The target is a YokE-like PH domain-containing protein from Paracholeplasma, and the sequence used may be just one domain of it. The binding site combines a hydrophobic stretch of helix with the strands and loops around it. The binder is a helical miniprotein of 81 residues. All structures and binding outcomes described here come from computation, not experiment.

Target sequence: MKFEEQLKQDGFVDERNLWVTAVIKNNAGVWFGAIGAGIASISKTRLISIKGTTVYILKPEKKVLKQVIQFELHELKKFQVKNAFFGIEYSLKIETIDFKEAYNINARKKVLKEMATIINNK

Starting binder: QSFAKSPAAKEVLLNIYDLKLEAFEVDHPEIYRKAFRKALEKDPEGIAKGVKKAYDEGLLWFLDKSKFSPDKQKILDKILN

This is the structural model for those sequences.
Amino acid sequence: MKFEEQLKQDGFVDERNLWVTAVIKNNAGVWFGAIGAGIASISKTRLISIKGTTVYILKPEKKVLKQVIQFELHELKKFQVKNAFFGIEYSLKIETIDFKEAYNINARKKVLKEMATIINNK
Amino acid sequence: QSFAKSPAAKEVLLNIYDLKLEAFEVDHPEIYRKAFRKALEKDPEGIAKGVKKAYDEGLLWFLDKSKFSPDKQKILDKILN
């Protein structure tokens, strides 16, 4: 089942279809290193989605999307998107009072920009 | 293993990576495929071990054996066992 279908079935997106695949950034994370270990680093994959005013961070595992955390838009202190790897990827930092994580994103980049606009009151 | 060094085993490992790129809807799959092929030439045995580990942990949900030809399925079984 494709991620989009599973997200819809499990109730992690709405009609706006706002979701992206993200890979947790390892410390000084060399993107070629992450690519070189590509299959072995799948455990660092997350899905980040929005439904209503709720943001979900999910871990795909087998045929299940395990919820890692959810938070409301107003809990976000940071949802920062920057260009990375010569514009091929984006870097995303998410911060709430209890959660801080950074990601590399190389898929659905236009959707990530839309999510950032919504979250940052644009 | 020396089995992972064979051209046939490398091709199957690359095909598994192609399935991941598709499943994750990667924007520039050709760039990542090229980098993975280079990594595969450097350390095919390490990559094969990583693939087997990920498979054993249930992390290769996108791996559909029916997408492989019968000959490639035999090779896939050797990589995953």

At the outset, the binder's Tyr17, Phe36 and Val51 gather around target Ile39, while its Lys20 and Phe62 lie against target Ile42. One binder loop, carrying Val26 and Asp27, runs along target residues Asn106 to Lys109. Another, carrying Gly58 and Trp61, meets target Lys62. Each mutant is compared with its parent, the best design up to that point, and all changes are made in the binder.

The first mutant changes Glu25 to Ala and Phe62 to Ile. Predicted binding is greatly diminished. In the parent, Glu25 only grazes target Trp19, Ala107 and Arg108, whereas Phe62 rests on Ile42. The mutant yields no reliable model of the complex, so its contacts cannot be read. Losing the aromatic ring is a plausible cause, but the two changes cannot be separated, and neither is kept.

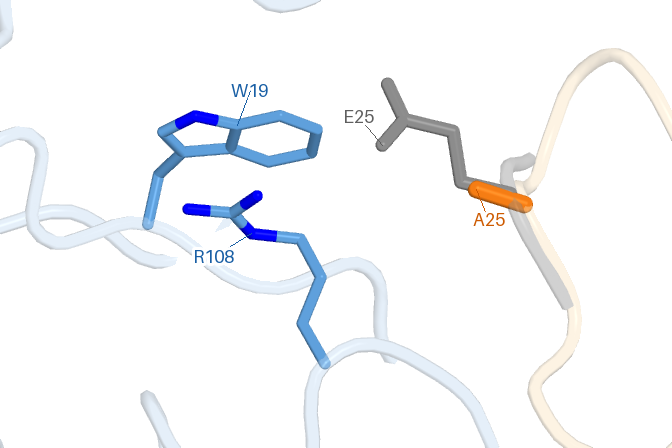
Glu25 to Ala near target Trp19 and Arg108, with the old side chain in gray, the new one in orange and target residues in blue. In every panel, a dashed line is a polar contact in that particular model; the description keeps to bonds found in a majority of the models.

Changing Ala35 to Glu, in the second helix, gives a mutant predicted to be indistinguishable from the parent. The alanine brushes target Phe32, and the glutamate finds no lasting partner. Elsewhere, binder His28 gains a hydrogen bond to target Lys109, while Phe24 leaves target Phe3 and Gly58 loses its backbone bond to Lys62. These shifts have no evident net effect, and Ala35 stays.

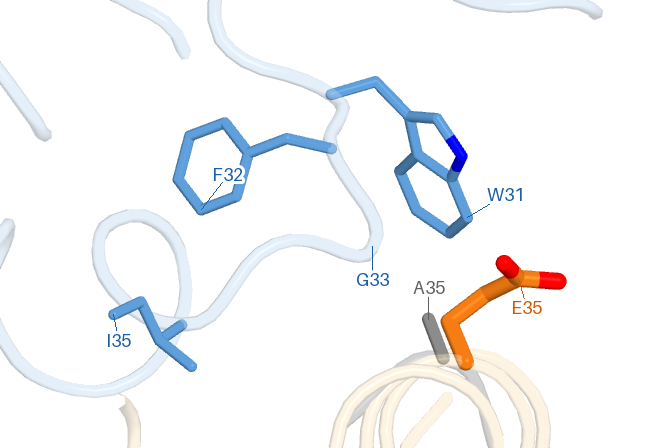
Ala35 to Glu, with target Trp31, Phe32, Gly33 and Ile35.

For Val26 to Ala, the computed verdict is detrimental. The valine lies against target Asn106, and with alanine in its place the binder cannot be positioned with confidence. There are thus no new contacts from which to explain the loss. The parent is retained.

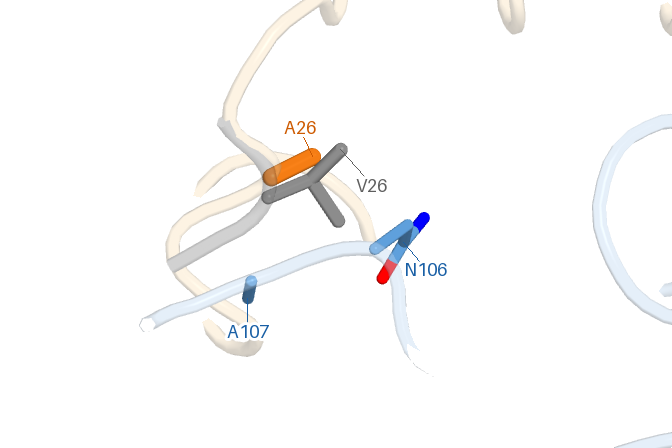
Val26 to Ala, beside target Asn106 and Ala107.

Ala35 to Lys appears neutral for predicted binding. Like the glutamate, the lysine gives up the light touch on target Phe32 and makes no steady contact, and binder His28 again bonds to Lys109. When opposite charges give the same result, the position probably lies at the margin of the interface. The change is not kept.

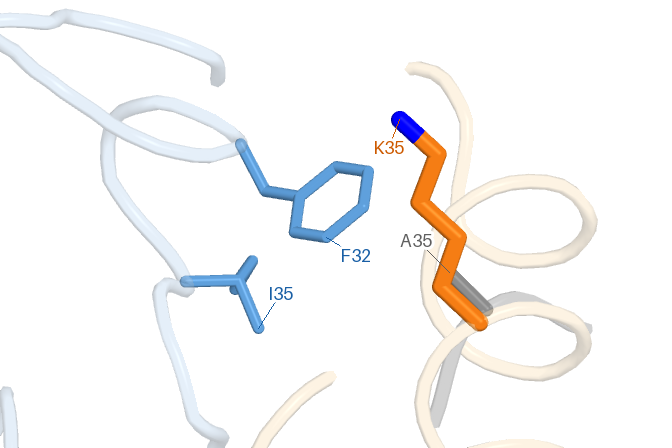
Ala35 to Lys, with target Phe32 and Ile35.

Here Lys20 to Tyr and Ala54 to Leu are examined together. Binding is predicted to be enhanced. Lys20, in the first helix, lies on target Ile42 and donates a hydrogen bond to the backbone of Gly38. Tyrosine keeps the Ile42 contact and bonds instead to Ser41 and Thr45, pairing a nonpolar ring with a polar tip. In the third helix, Ala54 hardly reaches target Ile39, but leucine covers both Ile39 and Ile42. Binder Leu59 and Leu60 also gain contacts, although Ile31 leaves target Ile88. Either change could contribute, and the double mutant becomes the parent.

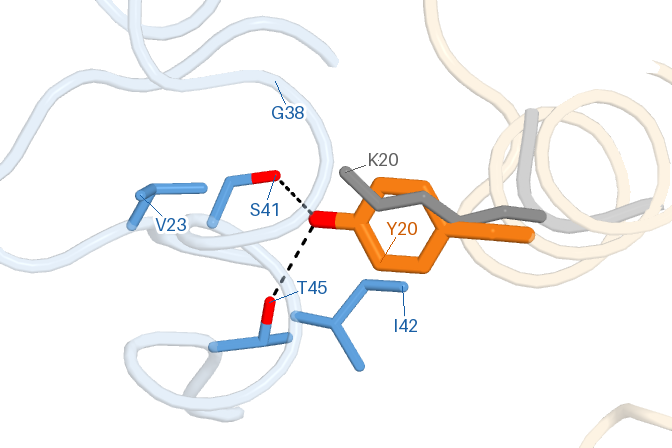
Lys20 to Tyr, among target Gly38, Ser41, Ile42 and Thr45.

With Tyr20 changed to Gln, the expected binding is far looser than the parent's. Glutamine still touches target Ile42, but it trades the bonds to Ser41 and Thr45 for the Gly38 backbone bond that lysine made. Binder Leu60 and Trp61 each lose a contact, and gains at Tyr17, His28 and Ile31 do not compensate. Since Leu54 is still present, this mutant isolates the value of the tyrosine, which probably lies in its ring and the reach of its hydroxyl. Tyr20 stays.

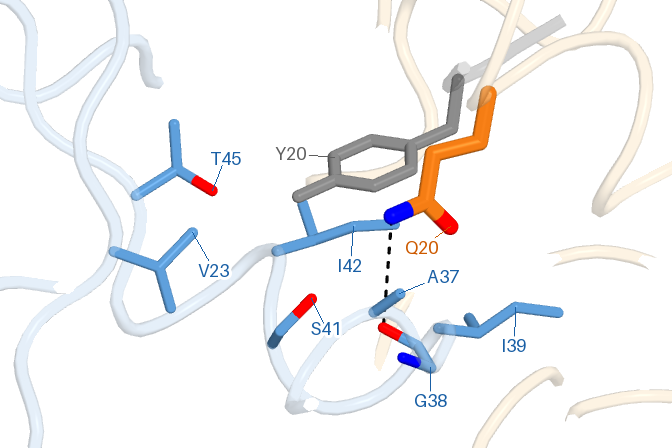
Tyr20 to Gln, among target Gly38, Ser41, Ile42 and Thr45.

Ile31 to Val, in the second helix, is computed to be inconsequential. The isoleucine rests on target Ile35, which valine, one carbon smaller, only skims. Meanwhile binder His28 picks up target Ile88 and Trp61 picks up Lys63. The full contact with Ile35 seems dispensable or easily offset, and the parent is unchanged.

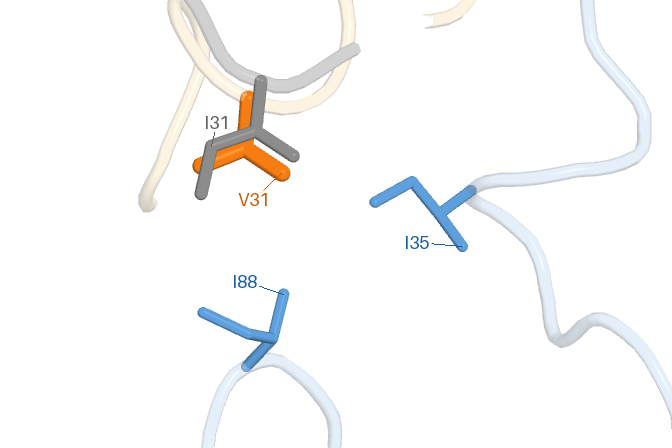
Ile31 to Val, with target Ile35 and Ile88.

Val26 to Ala, now made in the parent carrying Tyr20 and Leu54, seems to help predicted binding. Alanine gives up the valine's packing on target Asn106 and only grazes Asn106 and Ala107. The gains are nearby, where binder Phe24 leaves target Phe3 and settles on Ala22, Val23 and Ala107, although Glu25 loses a salt bridge to Arg108. The same change was unfavorable in the starting design, so its effect depends on context. Perhaps a smaller side chain lets the loop reseat only when the binder is well anchored elsewhere. This mutant becomes the parent.

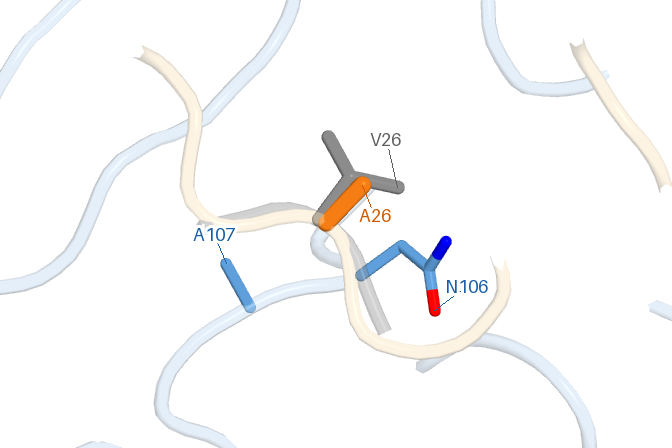
Val26 to Ala in the parent carrying Tyr20 and Leu54, beside target Asn106 and Ala107.

Next, Gly50 to Ile is examined in the third helix. Predicted binding is essentially unaffected. Glycine scarcely meets target Ile39, while isoleucine lies against both Ile39 and Ala40. Several binder residues already cover Ile39, which may be why another adds little. Gly50 is retained.

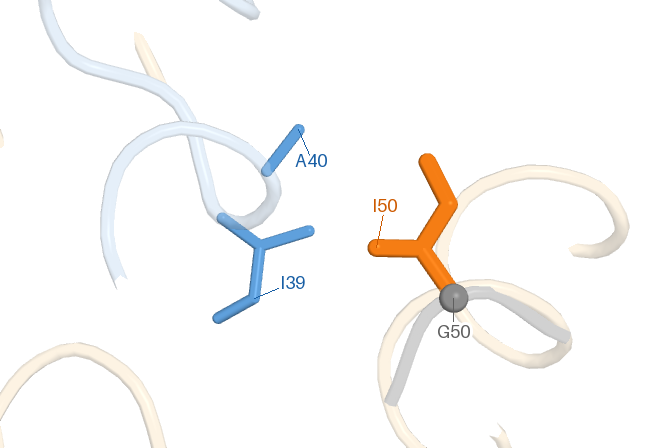
Gly50 to Ile, with target Ile39 and Ala40.

Phe36 to Leu, in the second helix, probably binds much as the parent does, according to the model. The phenylalanine spans target Gly38 and Ile39, and leucine keeps only Ile39. A smaller hydrophobic side chain apparently serves as well as the ring here, but it offers no advantage and is not adopted.

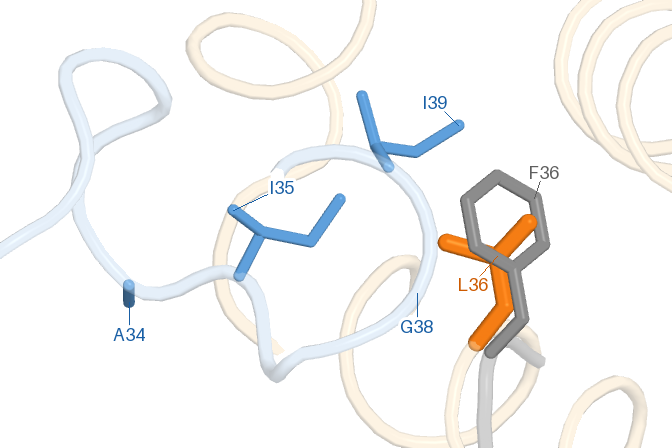
Phe36 to Leu, with target Ala34, Ile35, Gly38 and Ile39.

For Tyr20 to Met, the prediction is strongly detrimental. In this parent the tyrosine lies on target Ile42 and bonds to Thr45, whereas the mutant has no dependable docked structure. Methionine is hydrophobic but has neither ring nor hydroxyl. Taken with the glutamine result, this suggests that a flexible chain, polar or nonpolar, is a poor substitute. Tyr20 is kept.

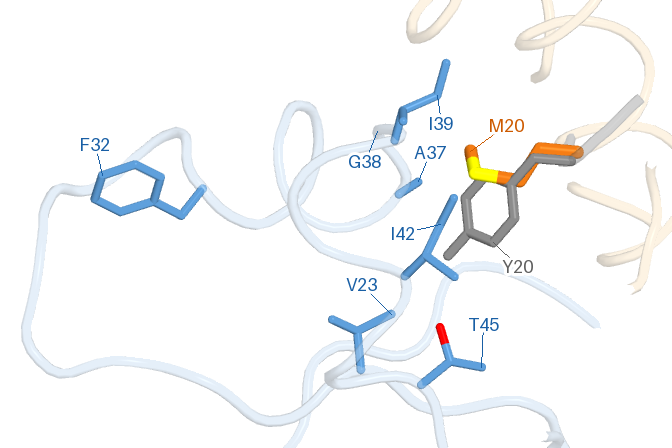
Tyr20 to Met, among target Val23, Gly38, Ile42 and Thr45.

Glu25 to Gln combined with Glu57 to Asp looks neutral in the computed binding. Both old and new residues make only glancing contacts, position 25 with target Trp19 and Asn106 to Arg108, and position 57 with Glu61 and Lys62. Binder Tyr32 adds a contact with target Gly36. These are conservative changes at the rim of the site, and neither is carried forward.

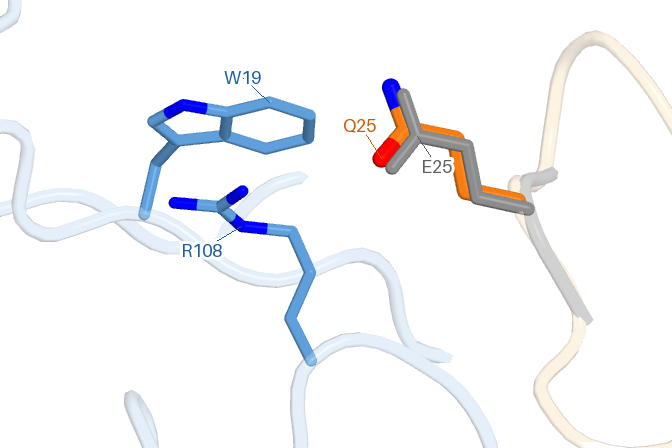
Glu25 to Gln, near target Trp19 and Arg108.

Here Phe24 to Leu is examined along with Asp27 to Lys. Binding is predicted to be about the same. Phe24 makes a backbone hydrogen bond to target Thr21 and spreads over Thr21, Ala22, Val23, Thr45 and Ala107, but leucine touches only Thr21 and Ile35. Lys27 keeps the backbone bond to Asn106 while losing the aspartate's packing and its salt bridge to Lys109. Binder Tyr32 also loses a bond to Asn106. The contacts do not explain why so many losses cost so little. The parent stands.

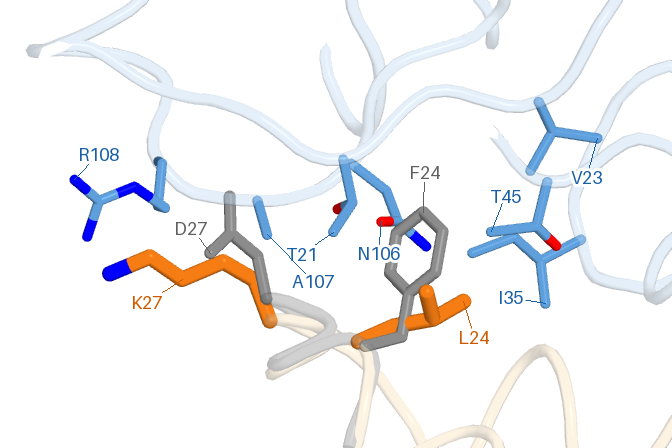
Phe24 to Leu and Asp27 to Lys, with target Thr21, Val23, Ile35, Thr45 and Asn106 to Arg108.

Val51 to Phe, in the third helix, is expected to be indistinguishable from the parent. Valine sits against target Ile39, yet the larger ring only brushes Ile39 and Ile42. Binder Asp27 gains a bond to the backbone of Arg108. Extra bulk evidently need not bring closer packing, and Val51 remains.

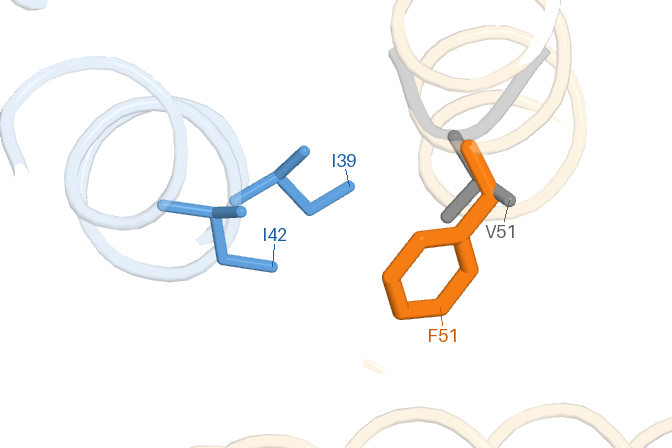
Val51 to Phe, with target Ile39 and Ile42.

The computed verdict on Gly58 to Tyr is detrimental. This loop glycine forms a backbone hydrogen bond with target Lys62. Tyrosine instead lies against Ser43, Lys59 and Glu61 and bonds to Lys59, but its neighbors rearrange. Binder Glu57 takes over the bond to Lys62 and comes close to the like charge of target Glu61. Leu54 loses Ile42, and Leu59 loses Ser43 and Glu61. The repulsion and lost packing probably outweigh the new contacts, so Gly58 is kept.

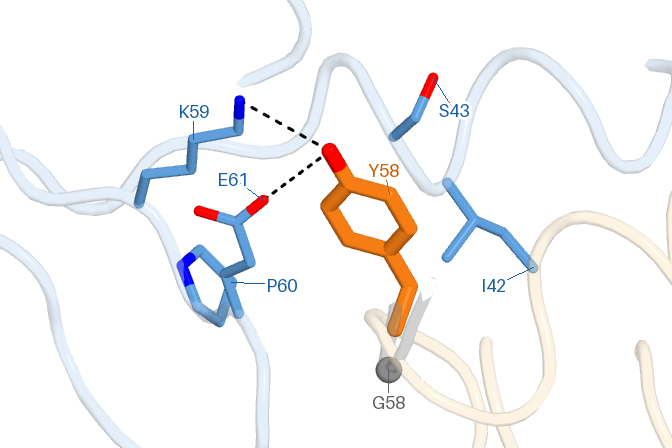
Gly58 to Tyr, with the old binder laid onto the new pose, near target Ile42, Ser43, Lys59, Pro60 and Glu61.

Asp27 to Glu seems to help binding in the model. Glutamate preserves the backbone bond to target Asn106, the packing on Asn106 and Lys109, and the salt bridge to Lys109. Relative to the parent, it adds contact with Ala107 and hydrogen bonds to the backbone of Arg108 and Lys109. The extra methylene probably lets the carboxylate reach the backbone NH groups while staying near the positive charge. This mutant becomes the parent.

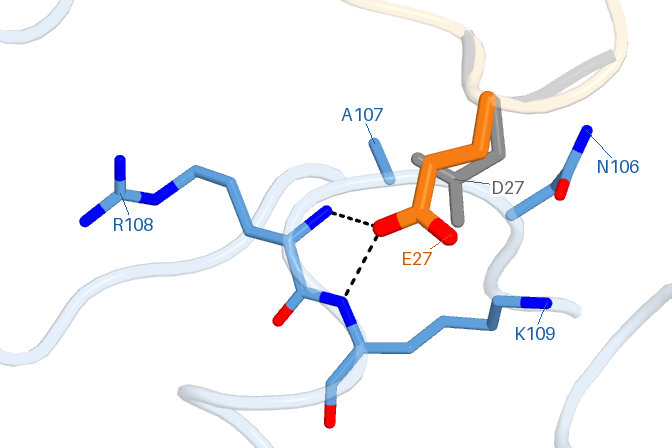
Asp27 to Glu, alongside target Asn106, Ala107, Arg108 and Lys109.

Here Leu54 to Trp is examined. Predicted binding is greatly diminished. Tryptophan keeps the leucine's contacts with target Ile39 and Ile42, adds Ser43 and bonds to the backbone of Ile39. Binder Leu60 gains Ile42, while Tyr32 loses its packing on Glu89. These contacts do not account for so large a loss, though the bulky ring may disturb how the binder seats. Leu54 stays.

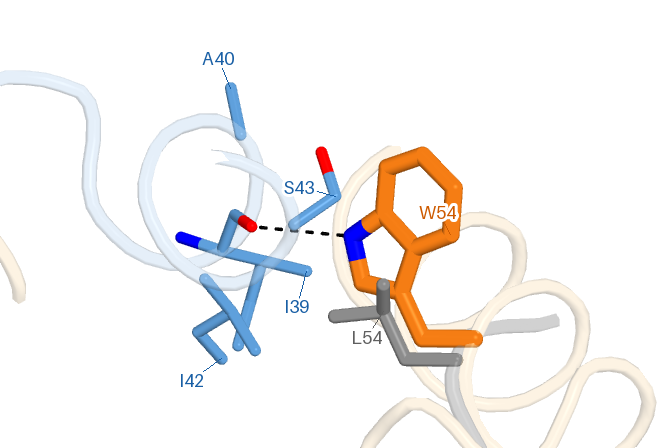
Leu54 to Trp, with target Ile39, Ala40, Ile42 and Ser43.

The best design overall carries four changes: Lys20 to Tyr, Val26 to Ala, Asp27 to Glu and Ala54 to Leu. Its interface is modelled with confidence, and it is predicted to bind far better than the starting design.

Final binder: QSFAKSPAAKEVLLNIYDLYLEAFEAEHPEIYRKAFRKALEKDPEGIAKGVKKLYDEGLLWFLDKSKFSPDKQKILDKILN

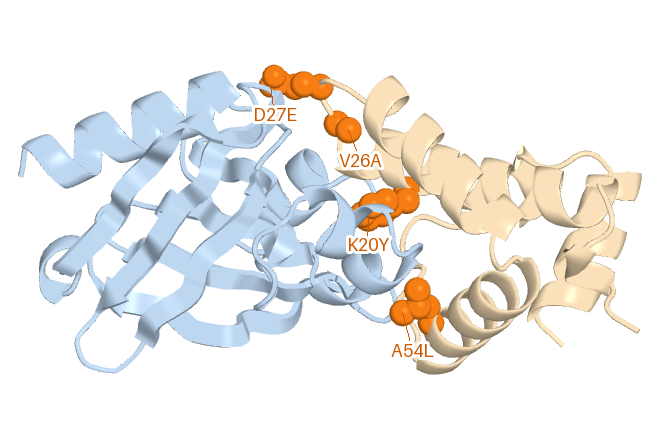
The whole final complex, with the target in pale blue, the binder in pale orange and the side chains that differ from the start as orange spheres.

The predictions favor a binder that covers target Ile39 and Ile42 with well-fitted hydrophobic side chains, here Phe36, Val51, Leu54 and Phe62. The clearest preference is for tyrosine at binder position 20, where the ring lies on Ile42 and the hydroxyl reaches Thr45. Along target Asn106 to Lys109, they favor a glutamate at position 27 that engages both backbone and charge, and an alanine at position 26 once Tyr20 and Leu54 are in place. Binder Phe24 on the strand at Thr21 to Val23, Tyr32 at Glu89 and Asn106, and Trp61 at Phe3 and Pro60 complete the main contacts, although none was changed on its own.

The predictions argue against flexible replacements for Tyr20, tryptophan at position 54, and tyrosine in place of Gly58, whose backbone pairs with target Lys62. Charge at position 35 and added bulk at 50 or 51 bring no computed benefit. On this target, how a side chain fits with its neighbors appears to matter more than how much of the surface it touches.